Scientist: The target is a thioesterase domain-containing protein from Actinomycetes, with this sequence: MSAVDEGVVEAMFGEPSLAWFGFDVIEASGGCATVRVTPTEEQANGTGFTHGGVVFALADQTFAAAAISVLGRSVTADAMIQYLSPSKPGVLLTAVARTTFHDDRRAVIDVDVLMEERTIAVYRGTARAVRRN

The starting minibinder is: GRVFFSSKEDYLKYIDELRELLSEHGYRFIMLSIKDGKVRVFYHDGKTRKELQFTGSDNLSAEEVVELIAQ

Here is the predicted structure of the unmutated complex.
């Protein structure tokens, strides 16, 4: 049974943005991670749907948790998202990250953002391990 | 009481219970970690980030955990 690896806790628990976005970090271990949010009405765009930036932040957080779980300290080299369907505030979103490739220096990670069982966005990013001097 | 999490389904149910009960006290669940037989629950109490740690073999329910936090 996987929860959140201690290394991920050390990296993320202190982040003020988790509380600001309202992210629940459910799992982060072995290159996989799950993060959830129920967006608030303040997180809507001008048409009443969840702001794409909030969806990106959710996917990005989940990517980072997965990356840390296999690389330790790491930075984002690149990231992109494809928005497939809108969502409305008040509906739970779940992001699920999986590492598709890693070695000791980098990881390629896919993230699906789900509303219930529907994929509403897909994200891919590359993380690179940070070496201590 | 509850036993160690034997499935992902039981884990997710426990997390949902913690989140709901913490929310009733104005607290926000953040994450949970399990290592070396210890369970650490991380939450925000409205002012700062907090942690409760307990021994996994104590089999504390989500309700018992939140009672300890709210005291």
């Amino acid at each position: 049974m996987s929860a959140v690896d201690e290394g991920v806790v050390e990296a993320m628990f202190g982040e003020p943005s988790l509380a600001w976005f309202g992210f629940d970090v459910i799992e982060a271990s072995g290159g996989c991670a799950t993060v959830r949010v129920t967006p608030t009405e303040e997180q809507a765009n001008g048409t009443g749907f969840t702001h794409g930036g909030v969806v990106f932040a959710l996917a990005d957080q989940t990517f980072a948790a997965a990356a840390i779980s296999v690389l330790g300290r790491s930075v984002t080299a690149d990231a992109m998202i494809q928005y497939l369907s809108p969502s409305k505030p008040g509906v739970l979103l779940t992001a699920v990250a999986r590492t598709t490739f890693h070695d000791d220096r980098r990881a390629v990670i896919d993230v699906d953002v789900l509303m219930e069982e529907r994929t509403i966005a897909v994200y891919r990013g590359t993380a690179r391990a940070v070496r201590r001097n | 009481g509850r036993v160690f999490f034997s499935s992902k389904e039981d884990y997710l149910k426990y997390i949902d219970e913690l989140r709901e009960l913490l929310s009733e006290h104005g607290y926000r669940f953040i994450m949970l970690s399990i290592k070396d037989g210890k369970v650490r629950v991380f939450y925000h109490d409205g002012k700062t980030r907090k942690e409760l740690q307990f021994t996994g073999s104590d089999n504390l329910s989500a309700e018992e955990v939140v009672e300890l936090i709210a005291q």

Colleague: All the structures and binding outcomes we discuss are computed, not measured.

Scientist: Could M31W give the binder a tighter hold on the target?

Colleague: No, the predicted hold is far looser. M31, on the binder's first strand, nestles among the target's V4, V9, M12 and V25. With tryptophan, no reliable complex emerges. That hydrophobic pocket probably suits a flexible chain better than a bulky ring.

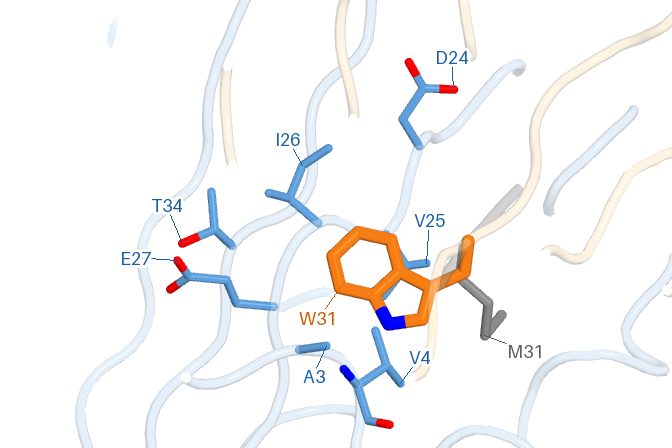
M31W overlaid on the earlier pose, with the old side chain gray, the new one orange, and target residues including V4 and V25 blue. The close-ups each come from a single predicted structure, whose polar contacts are dashed; the description keeps to bonds found in a majority of the models.

Scientist: Assume K8Y/Y11I/R28L/L32W is introduced. Is binding predicted to drop?

Colleague: Yes, it's predicted to drop, and the binder's placement becomes uncertain. In the template, our best design so far, helix residues K8 and Y11 reach target E27 and I26 respectively. On the first strand, R28 pairs with target D24, and L32 bonds backbone to backbone with target V4. No single swap can be blamed.

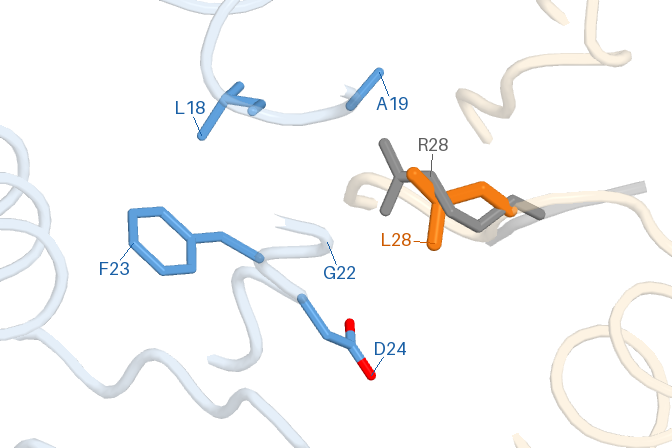
R28L beside target A19, F23 and D24.

Scientist: Suppose K35R is present. Does that make a poorer binder?

Colleague: No, it's predicted to be about as good. Either positive side chain rests against target E6 from the first strand. Binder R28 loses its links to target F23 and D24, apparently at little cost. The template keeps lysine.

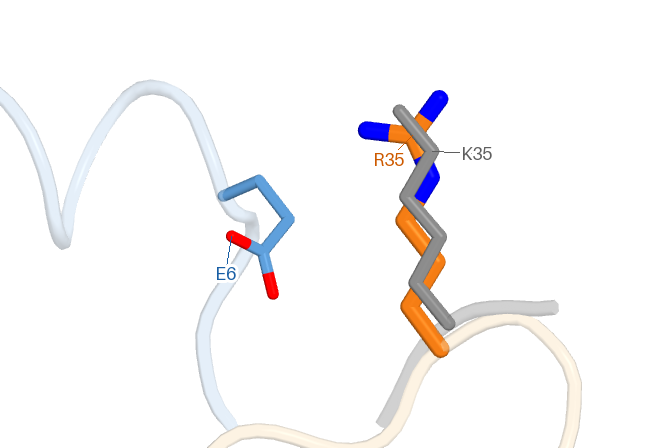
K35R beside target E6.

Scientist: Does the K8N candidate still hold on as well as before?

Colleague: Yes, just as well in the prediction. Asparagine keeps this helix position against target M1 but gives up the salt bridge to target E27, suggesting that bridge is dispensable. The template is unchanged.

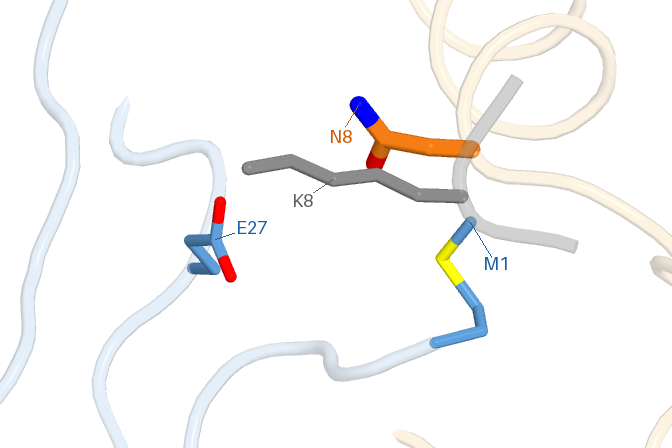
K8N with target M1 and E27.

Scientist: Could S33I/K35H tighten the hold?

Colleague: No, the modelled hold is much looser, with no dependable bound structure. On the template's first strand, S33 only grazes target A3, V4, E6 and V9, while K35 lies against E6. Isoleucine may crowd that space, and mostly neutral histidine may suit the glutamate less.

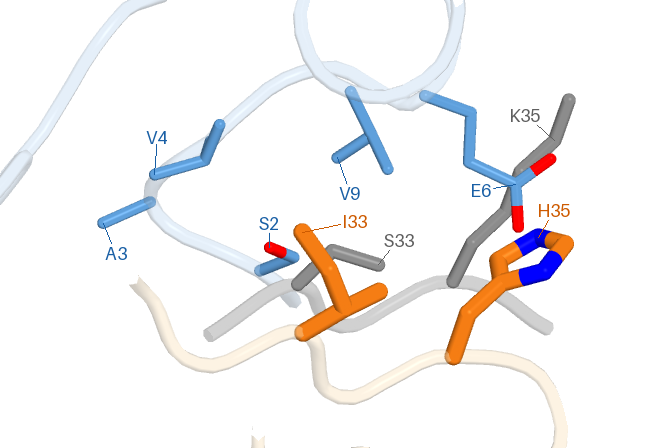
S33I/K35H near target V4, E6 and V9.

Scientist: Assume we introduce I15V/R19I/M31Y/Y43D. Is binding expected to fall?

Colleague: Yes, it's expected to fall steeply, leaving no trustworthy arrangement to inspect. The helix gives up R19, which pairs with target D24, and position 31 again receives a ring. Binder I15 and Y43 hardly reach the target, though aspartate at 43 could destabilize the second strand. Any of these may contribute.

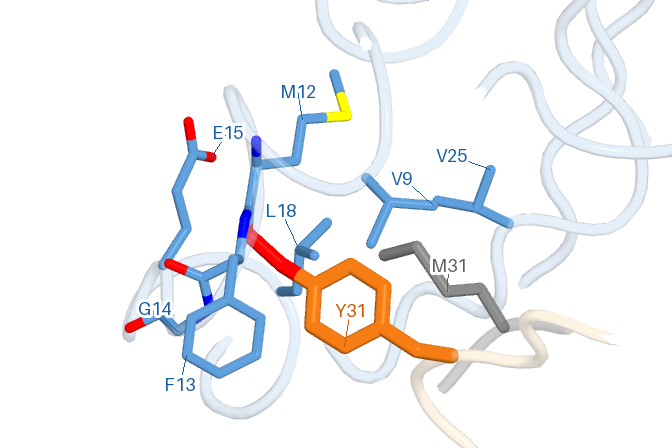
M31Y among target V9, M12 and V25.

Scientist: Suppose the binder carries F5V/L32G. Is it poorer?

Colleague: Yes, far poorer by prediction, with no settled placement. The binder's loop residue F5 normally leans on target M1, and valine offers less surface. Glycine could still make L32's backbone hydrogen bond to target V4, but its flexibility may loosen the strand.

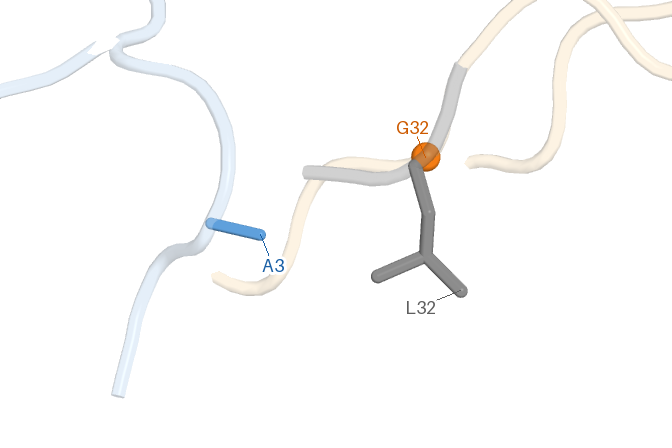
L32G beside target A3.

Scientist: Does the Y11T candidate hold on as well as the template?

Colleague: No, it's predicted to hold far less well, and its position is unresolved. From the binder's helix, Y11 covers target M1, A3 and I26 and hydrogen-bonds to the I26 backbone. Threonine also has a hydroxyl, but is probably too short for either job.

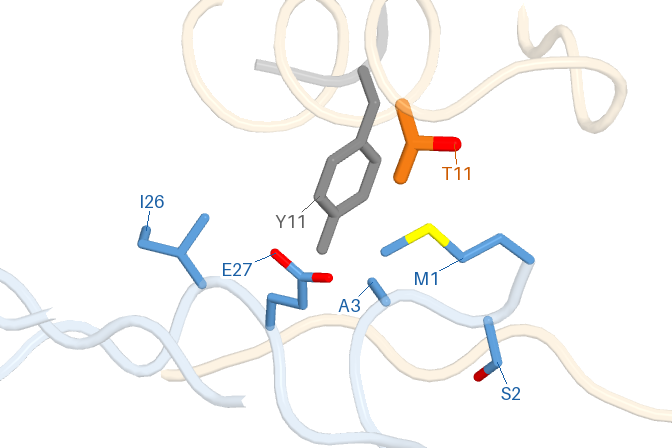
Y11T with target M1, A3 and I26.

Scientist: Could K8R give a tighter hold?

Colleague: Yes, the predicted hold is tighter, and this becomes the template. Arginine keeps the salt bridge to target E27 but leaves target M1. Meanwhile, binder R28 trades contact with target A19 for a hydrogen bond to the target's G22 backbone. These small shifts don't clearly explain the gain.

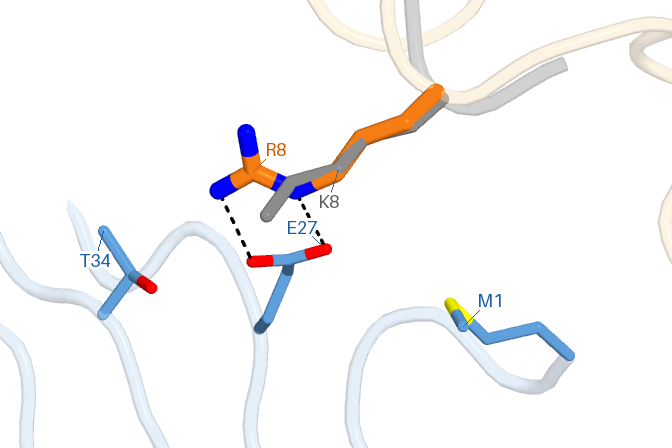
K8R near target M1, E27 and T34.

Scientist: Assume D16R/R28M is added. Is binding predicted to drop?

Colleague: Yes, a sharp drop is predicted, without a credible complex. On the binder's helix, D16 pairs with target R36, so arginine there probably turns attraction into repulsion. Methionine also cannot reproduce R28's salt bridge to target D24 or its hydrogen bonds to the backbone of target L18, G22 and F23.

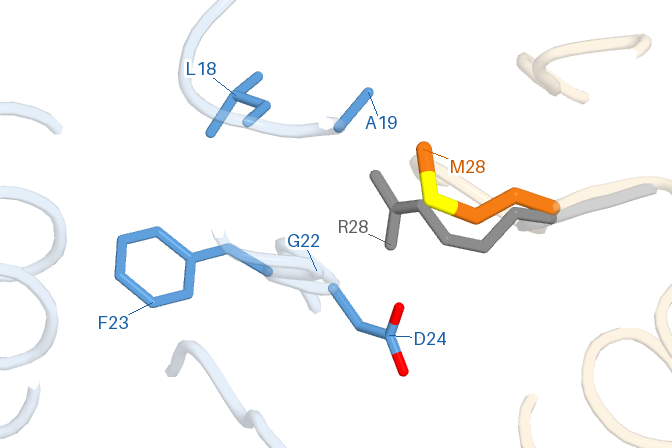
R28M overlaid on the earlier pose, near target L18, G22, F23 and D24.

Scientist: Suppose I30L/R49N is present. Does the binder get worse?

Colleague: No, it's predicted to get better, and both swaps join the template. Position 30 keeps its backbone bond to target V25, while its side chain moves from target F13 to L18 and A19. On the third strand, N49 retains the contacts with target F13, leaves G14 and adds a hydrogen bond to the E15 backbone. Either better hydrophobic fit or that bond could account for the gain.

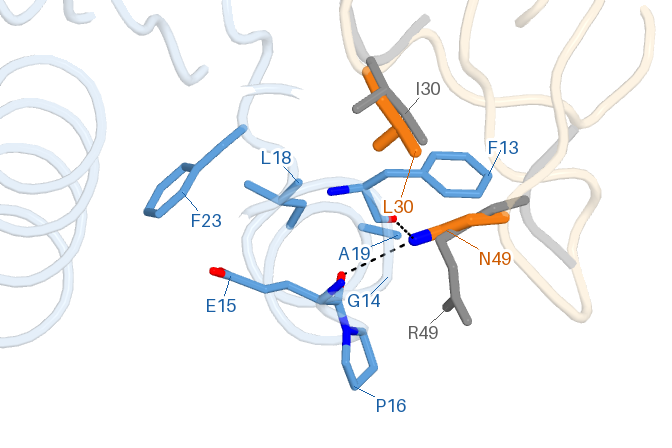
I30L/R49N with target F13, E15, L18 and A19.

Scientist: Does the I15E candidate still hold on as well?

Colleague: No, its computed hold is much weaker, with no clear bound position. Binder I15, on the helix, only brushes target I26 and R36, so direct contacts explain little. Glutamate may put a charge where the helix needs hydrophobic packing.

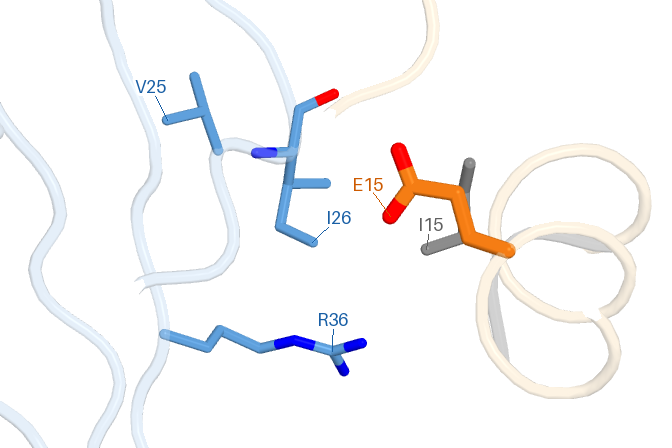
I15E near target V25, I26 and R36.

Scientist: Could F4N/F42V/E51S/L52F strengthen the hold?

Colleague: Yes, a stronger hold is predicted, making this the template. On the second strand, V42 keeps phenylalanine's contact with target F13 but loses target V9. On the third, S51 just skims F13, while binder N4 and F52 make no lasting target contact. Binder S33 now settles against target E6. The sheet may sit more comfortably, but no individual swap can take credit.

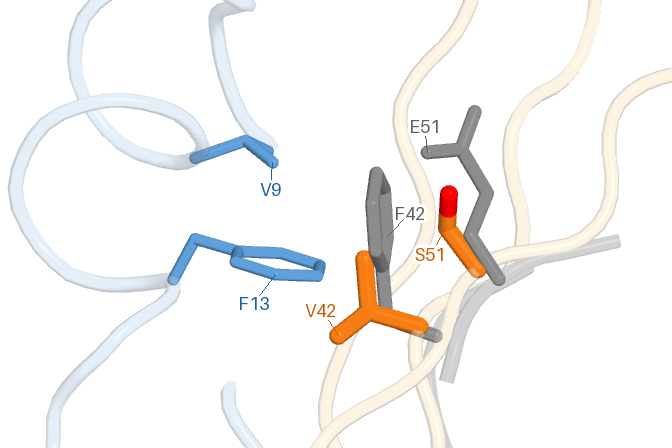
F42V/E51S beside target V9 and F13.

Scientist: Assume L30Y is introduced. Is binding expected to decline?

Colleague: Yes, it's expected to decline greatly. Tyrosine preserves the strand's contacts with target L18, A19 and V25 and even adds a hydrogen bond to the A19 backbone. However, binder R28 stops resting on A19, as does S33 on target E6. The ring may disturb the wider fit, outweighing its extra bond.

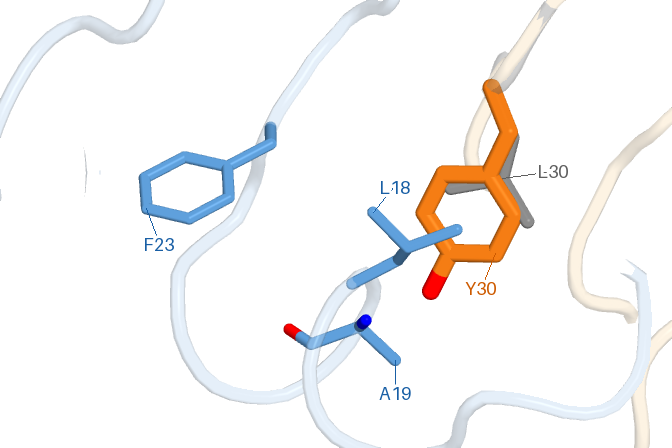
L30Y with target L18, A19 and F23.

Scientist: Suppose it carries L30V/S33A. Is it a poorer binder?

Colleague: Yes, poorer in the prediction. Both swaps shorten first-strand side chains. V30 reaches target L18 but no longer A19, and A33 lacks the hydroxyl that bonds to target E6. Either loss could matter.

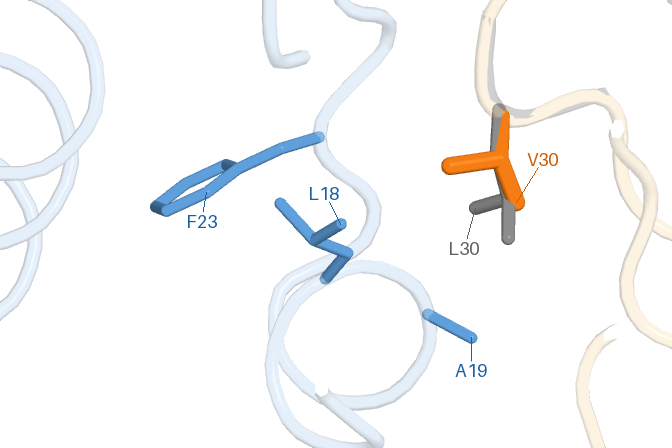
L30V with target L18, A19 and F23.

Scientist: Does the S33A/V42L candidate hold on as well as the template?

Colleague: No, it's modelled to hold less well. L42 regains contact with target V9, but A33 again forfeits the bond to target E6. Binder Y11, L32 and I34 also lose their links to target M1, V4 and A3 respectively, suggesting a looser grip on the target's N-terminal segment. S33A never appears alone, so its share is uncertain.

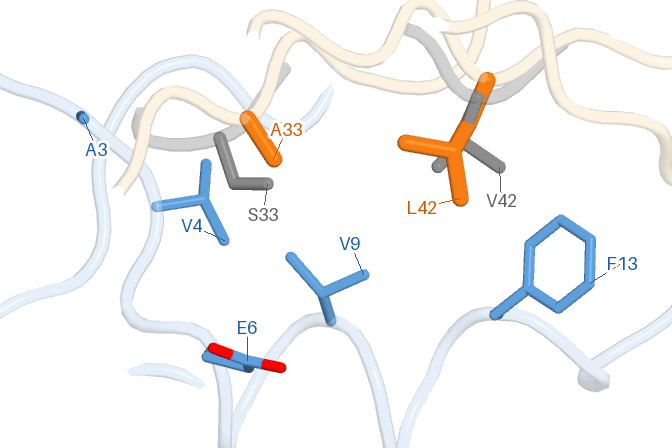
S33A/V42L near target V4, E6, V9 and F13.

Scientist: Could Y11F/L12R/R40F/K50F give a tighter hold?

Colleague: No, a far looser one is predicted. F11 preserves the ring's packing but cannot hydrogen-bond to the target's I26 backbone. On the second strand, F40 abandons arginine's contacts with target E6 and V9, and binder S33 also lets go of E6. Position 50 stays peripheral. New salt bridges, from binder R12 to target E27 and binder K35 to E6, apparently don't compensate.

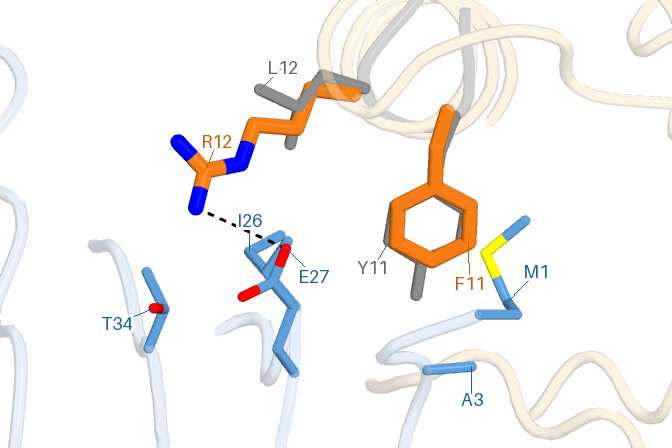
Y11F/L12R with target M1, A3, I26 and E27.

Scientist: Assume Y11L/I15Y is introduced. Is binding predicted to drop?

Colleague: Yes, it's predicted to drop a long way. One helical turn along, Y15 takes over Y11's packing and hydrogen bond at target I26. But L11 reaches only target A3, losing M1, and binder I34 comes away from A3. Restoring the I26 contacts alone seems insufficient.

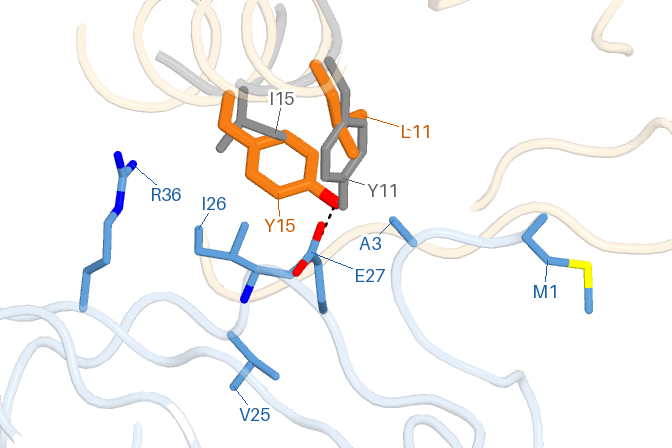
Y11L/I15Y near target M1, A3 and I26.

Scientist: Which design comes out best overall?

Colleague: The one carrying F4N/K8R/I30L/F42V/R49N/E51S/L52F. It's predicted to bind far better than the start, with a confidently modelled interface: GRVNFSSREDYLKYIDELRELLSEHGYRFLMLSIKDGKVRVVYHDGKTNKSFQFTGSDNLSAEEVVELIAQ

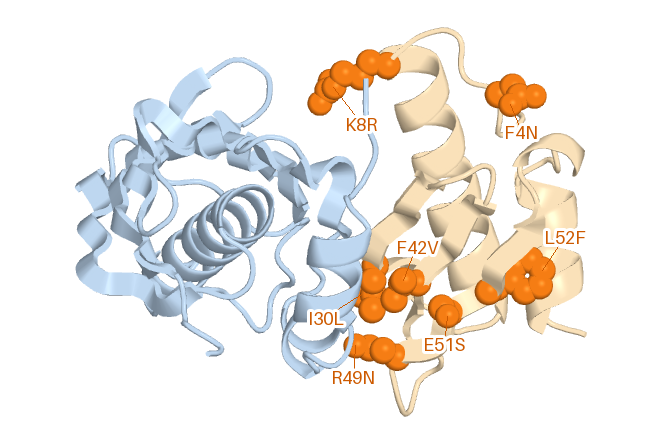
The whole final complex, with the target pale blue, the binder pale orange, and side chains that differ from the start as orange spheres.

Scientist: So what does this target want from a binder?

Colleague: The predictions favor a strand whose backbone bonds to target V25 and V4 from binder positions 30 and 32. Its side chains need the right size: flexible methionine at 31 for the hydrophobic pocket, and leucine at 30 against target L18 and A19. On the helix, they favor tyrosine at 11, spanning target M1, A3 and I26, and arginine at 8 facing target E27.

Polar partners complete the favored interface, though their support comes from combined swaps: binder D16 for target R36, S33 and R40 for target E6, and N49 for the backbone of target F13 and E15. The same caution applies to binder R28 against target A19 and G22, and V42 against target F13.

The predictions argue against aromatic rings at binder positions 30 or 31, a smaller residue at 11 and a negative charge at 15. More tentatively, they disfavor glycine at 32, replacing serine at 33 and reversing the charge at 16.